# A nanobody against the core-binding domain of XerC

A tryptophan, with the largest side chain a protein has to offer, sits among leucines and charged residues on a helical face of our target. That target is the core-binding domain of the tyrosine recombinase XerC from Shewanella oneidensis, and the binder is a 121-residue nanobody.

Target sequence: ARCHSYLQQFEAYMQSERQLSAHTVRNYLYELQRGRELLPEGIDLLNVGREHWQQVLAKLHRKGLSPRSLSLWLSAVKQWGEFLL

Starting nanobody: QVQLQESGGGLEQPGGSLRLSCATSGVTFGLYFVGWYRQAPGKQRELVATFDPGGKISYADFVEGRFTISRDNAKNTVYLQMNGLRPEDTAVYYCHALRVDFREYYLAGYWGQGTQVTVSS

The predicted pose of the binder on its target:
């Protein structure tokens, strides 16, 4: 419930302020949530830091995500970081 | 400026061994994931083994303790010792170096040309 509210605001931000296509918004939400599922216990999207994202990246890399998929994921993380500013 | 050159592939019998080498230039091990991928005919490229920038080693599950990744920092070379070879290990093996910077949100990846490993059935 808490995470659902943040993601709806993020979705609106990407659609309205960044004017990203519906396809791009859907992909970024999917990739951000995939990364969120790999965060350490006690860390959520509102208190995630650089070292946590580095740990997530290592996990995604170990799971075999292609460099192209990692690039898409990183773009989603960038959008999230910009949203919080 | 990053260059990766693999060697050491070849033809082996089941149960045999090979040692792959990846000569690197322009790779700072503390800044890159460096390791090995493989691609069998008709399949997607998959991770085999990697060093992360902190030096932690990870292996794909299918390795099952048969392969060992190592590196020689003085020679700027990464190795993959492959023991207990099986026909399903037949693939082109690629050296890969990946740098990710979360401050600037960029990703730079580099591939070698690949070396063929063939395990006869």

Nothing here is measured: the structures are models, and every effect on binding is a computed judgment of the modelled interface. Numbering runs sequentially along each chain and follows no antibody scheme.

The tryptophan is the target's Trp53. In the starting model, the binder's CDR3 loop covers it and the stretch from Leu70 to Lys78, while CDR1 and CDR2 meet the target between Leu57 and Arg62. Each step edits the nanobody and is compared with the parent sequence, the best design up to that point. Edits are carried forward only when they outrank it.

## CDR3 and the helical face

Step 1. What happens with Tyr105Phe, which removes one hydroxyl from CDR3?

Result: Predicted affinity decreases. Tyr105 lies against the target's Leu74, Val77 and Lys78, whereas the variant cannot be placed with confidence. Since the ring is retained, the hydroxyl seems to matter, perhaps because a polar tip suits the neighbourhood of a lysine.

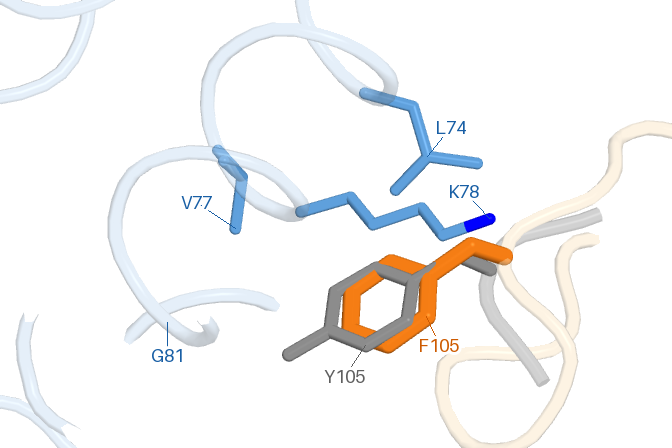
Tyr105Phe beside target Leu74, Val77 and Lys78, with the old side chain gray, the new one orange and the target's residues blue. Only one of the repeated predictions is pictured each time, with dashes for its possible hydrogen bonds; the discussion ignores those that don't recur across predictions.

Step 2. How does the CDR3 pair Phe102Val/Tyr105Gly fare?

Result: It scores below the parent sequence, and its pose is uncertain. Phe102 covers a broad target patch comprising Arg50, Trp53, Gln54, Leu57, Trp73 and Leu74. Valine has less reach and glycine has no side chain, so either edit could cost packing.

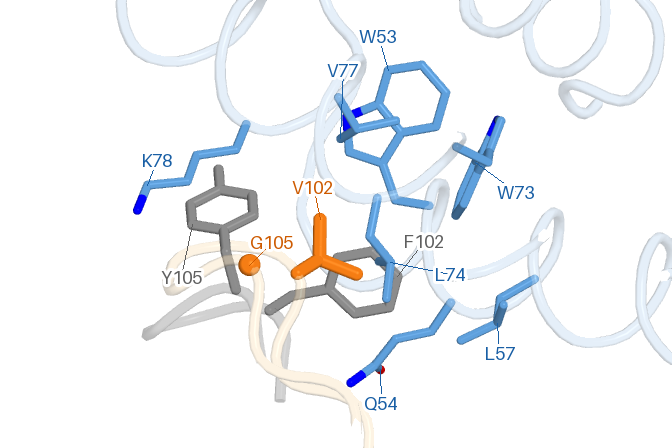
Phe102Val/Tyr105Gly with target residues including Trp53, Leu57, Leu74 and Lys78.

Step 3. What does Leu98Pro do, earlier in the same loop?

Result: It is predicted to impair binding. Leu98 only grazes the target's His61 and Leu70, yet no reliable pose emerges with proline. Such light contacts explain little; proline's constrained backbone may distort CDR3.

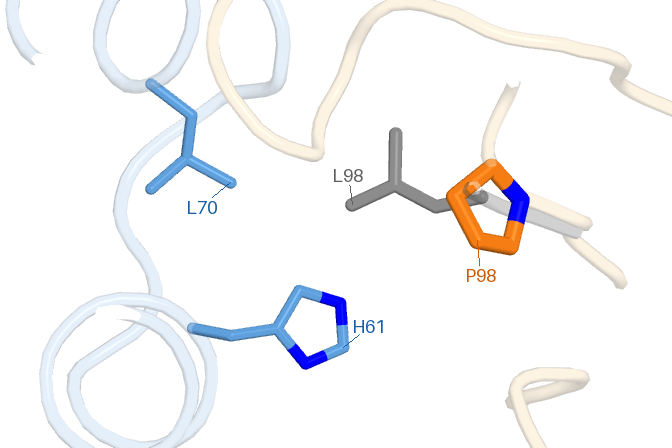
Leu98Pro near target His61 and Leu70, with the variant laid onto the earlier design's pose.

Step 4. And if we make Leu98Phe/Tyr105Ile?

Result: This variant ranks lower and has no dependable placement. Isoleucine offers the target's Leu74, Val77 and Lys78 neither a ring nor a hydroxyl. That could be explanation enough, so the effect of phenylalanine at binder position 98 remains unknown.

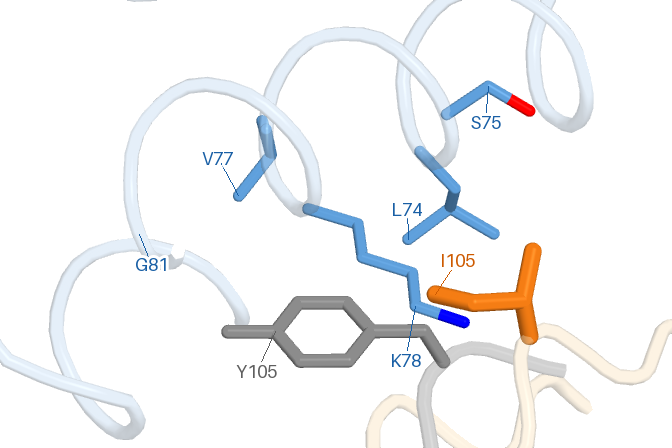
Tyr105Ile with target residues including Leu74, Val77 and Lys78.

Step 5. What follows from shortening two CDR3 side chains with Arg103Gly/Tyr106Thr?

Result: The design scores level with the parent sequence, which is retained. Before and after, binder position 103 just brushes the target's Arg50, and position 106 its Leu74. Neither large side chain appears to be doing much at the interface.

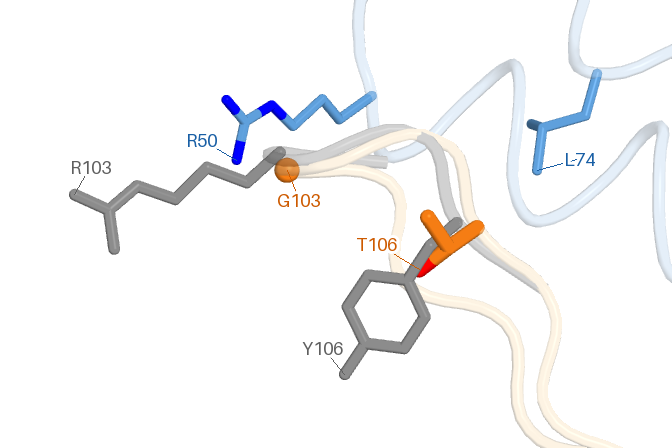
Arg103Gly/Tyr106Thr near target Arg50 and Leu74.

Step 6. Where does Val100Ile/Tyr105Thr, also in CDR3, leave us?

Result: It is inferior by the score, with an unresolved binding pose. Val100 rests on the target's Leu57 and Leu74, and isoleucine adds a carbon there. Threonine keeps a hydroxyl at binder position 105 but probably lacks tyrosine's reach. The two effects cannot be separated.

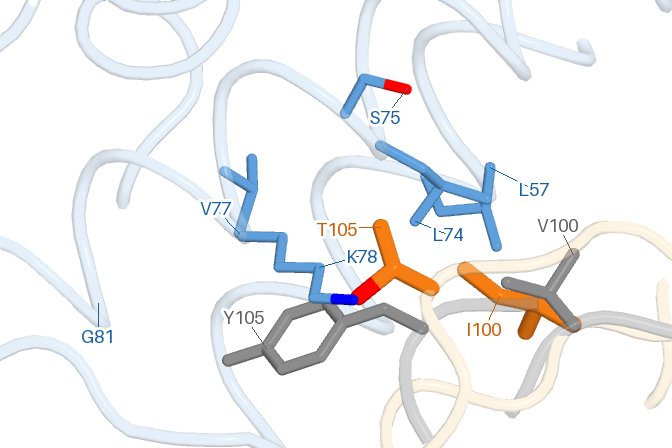
Val100Ile/Tyr105Thr with target residues including Leu57, Leu74, Val77 and Lys78.

Step 7. What about Gly30Asn/Tyr106Thr, one edit in CDR1 and one in CDR3?

Result: Predicted affinity increases, and both edits enter the parent sequence. Binder position 30 has no consistent target contact as either residue, and Thr106 skims the target's Leu74 as tyrosine did. The contacts do not explain the gain, and neither edit is tested alone.

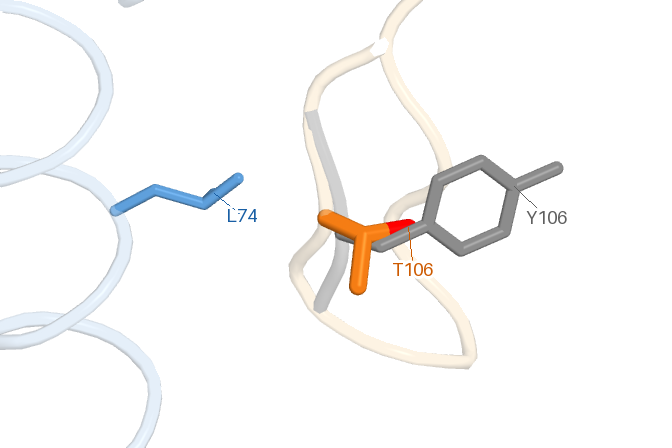
Tyr106Thr beside target Leu74.

## CDR1, CDR2 and their CDR3 neighbours

Step 8. What is the effect of Phe33Ala in CDR1 together with Glu104Asn in CDR3?

Result: The variant scores far below the parent sequence and cannot be positioned reliably. Phe33 lies across the target's Leu57, Ala58 and His61, a surface that alanine's methyl could hardly cover. Glu104 has no stable contact, making the lost ring the likelier cause, though not a proven one.

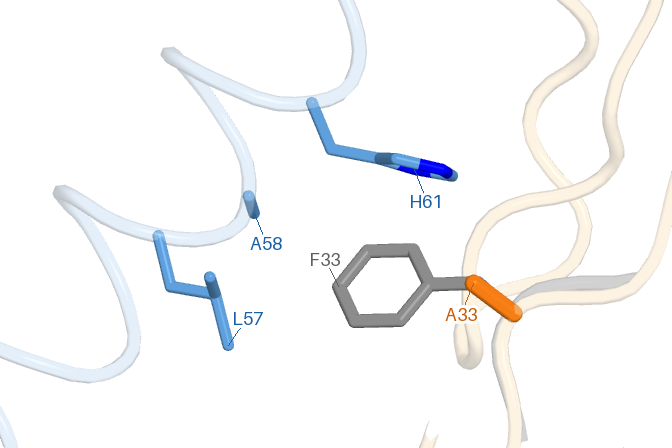
Phe33Ala with target Leu57, Ala58 and His61.

Step 9. How does Phe33Ile/Tyr105Phe compare?

Result: It ranks lower, and the model settles on no clear pose. Isoleucine is hydrophobic but offers no flat face to the target's His61. However, Tyr105Phe is already unfavorable alone in step 1, so we cannot say what the isoleucine costs.

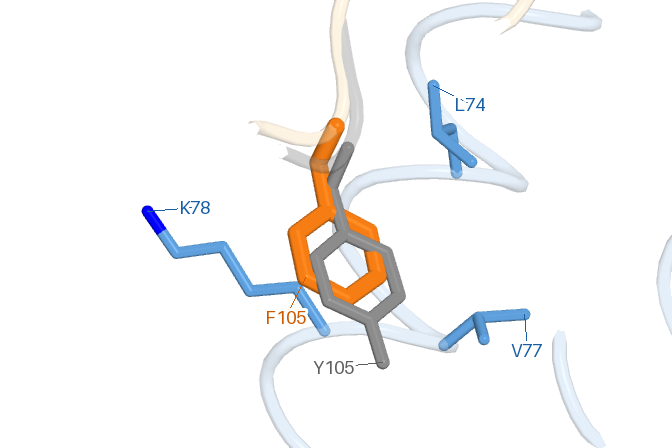
Tyr105Phe beside target Leu74, Val77 and Lys78.

Step 10. What if we introduce two charges with Ser58Arg/Tyr105Glu, in CDR2 and CDR3?

Result: Predicted affinity decreases sharply, and the pose is left in doubt. Ser58 sits against the target's Arg62, already close to the binder's Lys56, so arginine would crowd positive charges together. Glutamate might attract the target's Lys78, but it is a poor match for Leu74 and Val77. Either edit could be responsible.

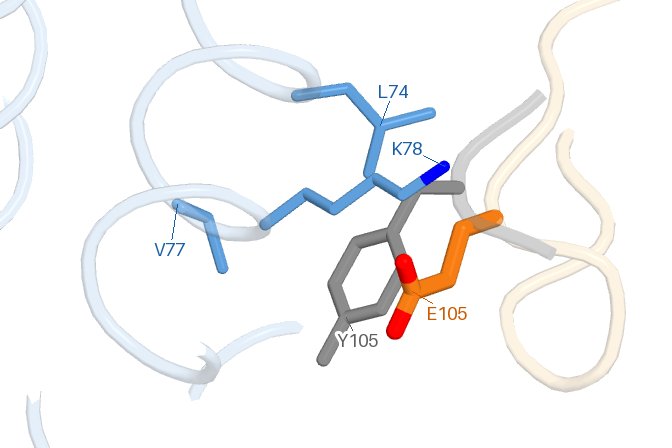
Tyr105Glu with target Leu74, Val77 and Lys78.

## Around the target's Trp53 and Pro67

Step 11. What comes of Phe102Leu/Thr106Tyr in CDR3?

Result: The ranking is essentially unchanged, and neither edit is kept. Leu102 holds the target's Arg50, Trp53, Gln54 and Trp73 but gives up Leu57 and Leu74, which Tyr106 only grazes. Elsewhere, binder Arg103 gains packing on target Arg50, while binder Tyr37 and Leu107 lose target Pro67 and Leu74, respectively. Position 102 apparently need not be aromatic.

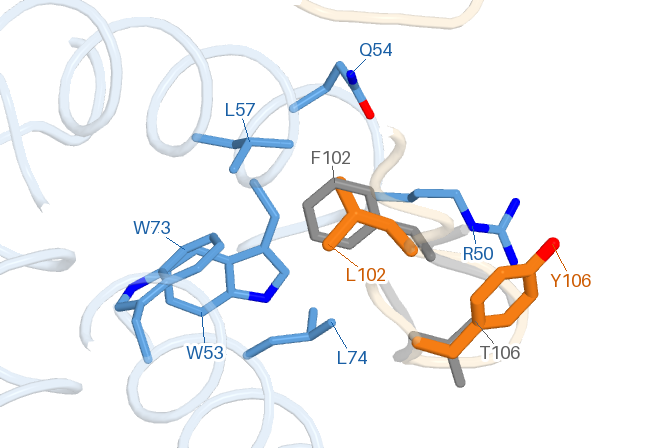
Phe102Leu/Thr106Tyr with target residues including Arg50, Trp53, Leu57 and Leu74.

Step 12. How does the model judge Thr28Ile in CDR1 with Gly109Ser in CDR3?

Result: The pair is predicted to improve binding and is carried forward. Binder position 28 makes no lasting contact before or after, but Ser109 meets the target's Pro67, which glycine did not. Binder Arg103 also settles against target Arg50, while binder Leu107 loses target Leu74. The small new side chain is a plausible contributor, although it is not isolated.

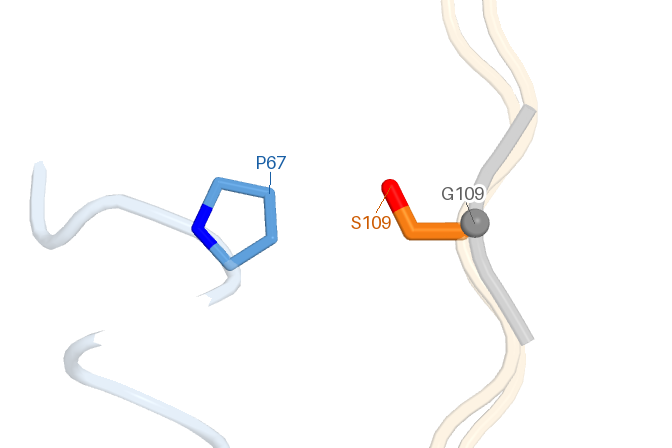
Gly109Ser beside target Pro67.

Step 13. What does adding a hydroxyl through Phe33Tyr do in CDR1?

Result: Predicted affinity is about the same, so Phe33 stays. Tyrosine covers the same target residues, Leu57, Ala58 and His61. The shared ring seems to do the work, with the hydroxyl merely tolerated.

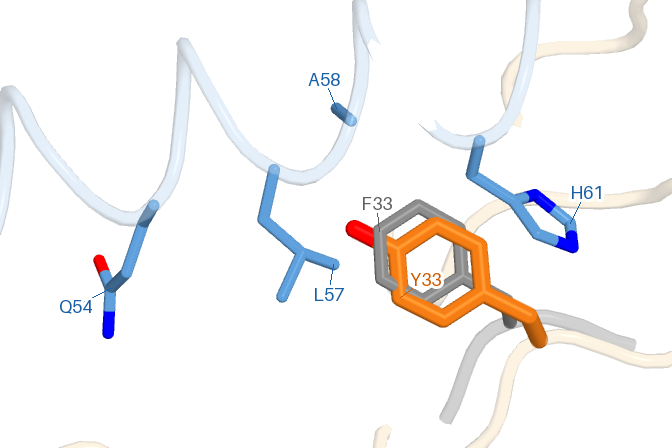
Phe33Tyr with target Gln54, Leu57, Ala58 and His61.

Step 14. And Phe102Met, on its own in CDR3?

Result: It is superior by the score and becomes the parent sequence. Met102 keeps the target's Arg50, Trp53, Gln54 and Leu74 while releasing Leu57 and Trp73. Binder Leu107 regains target Leu74, but binder Leu47, Val100 and Trp111 lose target His61, Leu74 and Pro67, respectively.

Fewer contacts can evidently go with a better prediction. A flexible, unbranched side chain may fit around the target's Trp53 more comfortably than a rigid ring or a branched leucine.

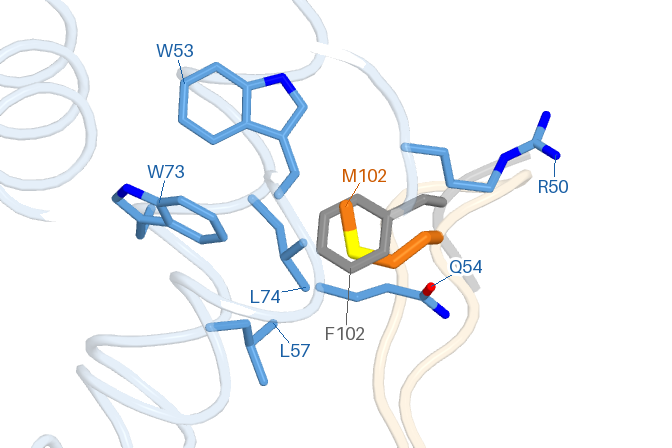
Phe102Met with target Arg50, Trp53, Gln54, Leu57, Trp73 and Leu74.

Step 15. What do we get from Met102Phe/Glu104Arg in CDR3?

Result: The design scores below the parent sequence. Phe102 recovers the target's Leu57 and Trp73, and binder Val100 replaces Leu107 in packing on target Leu74. Glu104 lightly touches the target's Lys78, whereas Arg104 finds no steady partner. Undoing step 14 probably explains at least part of the decline, and reversing the charge near a lysine may add to it.

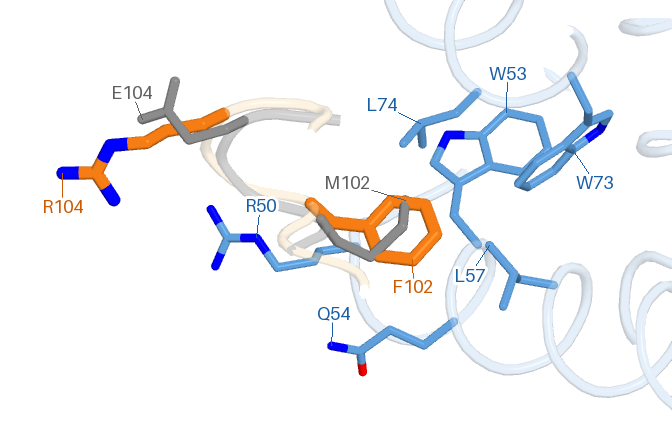
Met102Phe/Glu104Arg with target residues including Arg50, Trp53, Leu57 and Leu74.

## CDR1 and the base of CDR3

Step 16. What happens in CDR1 with Val34Thr?

Result: It ranks alongside the parent sequence and is not adopted. Neither side chain makes a regular contact with the target, and their similar branched shapes may explain why the swap passes unnoticed.

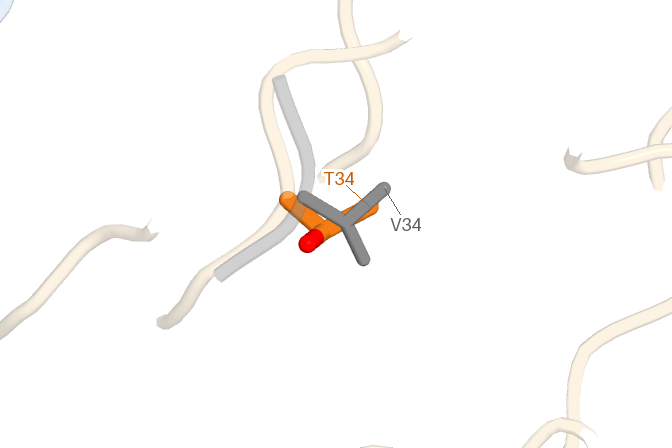
Val34Thr, with no target residue close enough to be drawn.

Step 17. How does Phe33Glu/Tyr105Val, spanning CDR1 and CDR3, turn out?

Result: It is far inferior by the score, and no trustworthy pose is found. Glutamate would bring a charge to the target's nonpolar Leu57 and Ala58, while valine would cover less of Leu74, Val77 and Lys78. Both aromatic contacts go at once, so their shares are unknown.

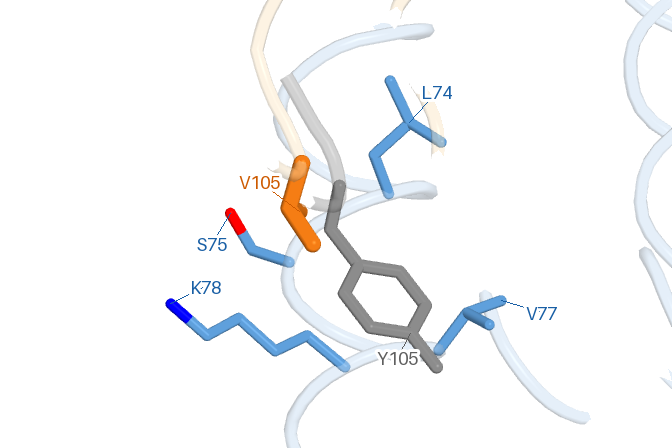
Tyr105Val with target Leu74, Ser75, Val77 and Lys78.

Step 18. What about Phe33Tyr/Ser109Pro, in those same two loops?

Result: The pair is predicted to impair binding. Tyr33 retains the target's Leu57, Ala58 and His61, and Pro109 still meets its Pro67. Binder Leu107 now also reaches target Pro67, while binder Tyr105 loses target Leu74. Because Phe33Tyr is neutral in step 13, suspicion falls on the proline, which may shift CDR3.

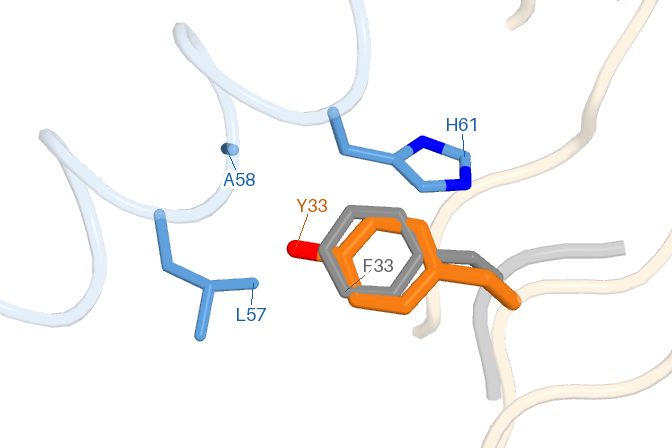
Phe33Tyr with target Leu57, Ala58 and His61.

## The assembled interface

The best design overall comes from step 14 and carries Thr28Ile/Gly30Asn/Phe102Met/Tyr106Thr/Gly109Ser. It ranks far higher than the starting nanobody, and its interface is confidently predicted.

Final nanobody: QVQLQESGGGLEQPGGSLRLSCATSGVIFNLYFVGWYRQAPGKQRELVATFDPGGKISYADFVEGRFTISRDNAKNTVYLQMNGLRPEDTAVYYCHALRVDMREYTLASYWGQGTQVTVSS

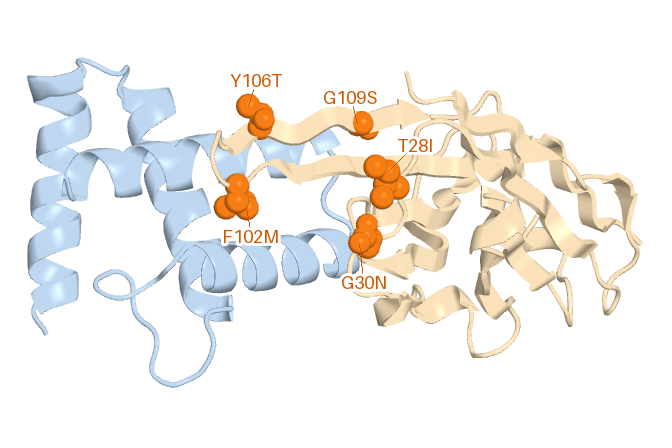
The whole final complex, with the target pale blue, the binder pale orange and the side chains that differ from the start as orange spheres.

## What this target wants

The predictions favor three main side chains on the binder. Position 105 wants tyrosine against the target's Leu74, Val77 and Lys78: every design replacing it ranks lower, although only phenylalanine is tested alone. Position 33 appears to want an aromatic ring, phenylalanine or tyrosine, over the target's Leu57, Ala58 and His61. Position 102 does best with flexible, hydrophobic methionine beside the target's Trp53.

In support, binder Val100 and Leu107 provide nonpolar packing on target Leu57 and on Leu70 and Leu74, respectively. Small polar residues complete the edges, with binder Thr50 on target His61, Ser58 on Arg62 and Ser109 on Pro67. Asn30, Ile28 and Thr106 arrive in favorable pairs, but their individual value is unknown.

The predictions argue against proline at binder position 98 and probably at 109, and against shrinking or charging the aromatic positions 33 and 105. Extra positive charge also deserves caution, since binder Lys56 and Arg103 already lie close to the target's Arg62 and Arg50, though no step tests such an addition alone.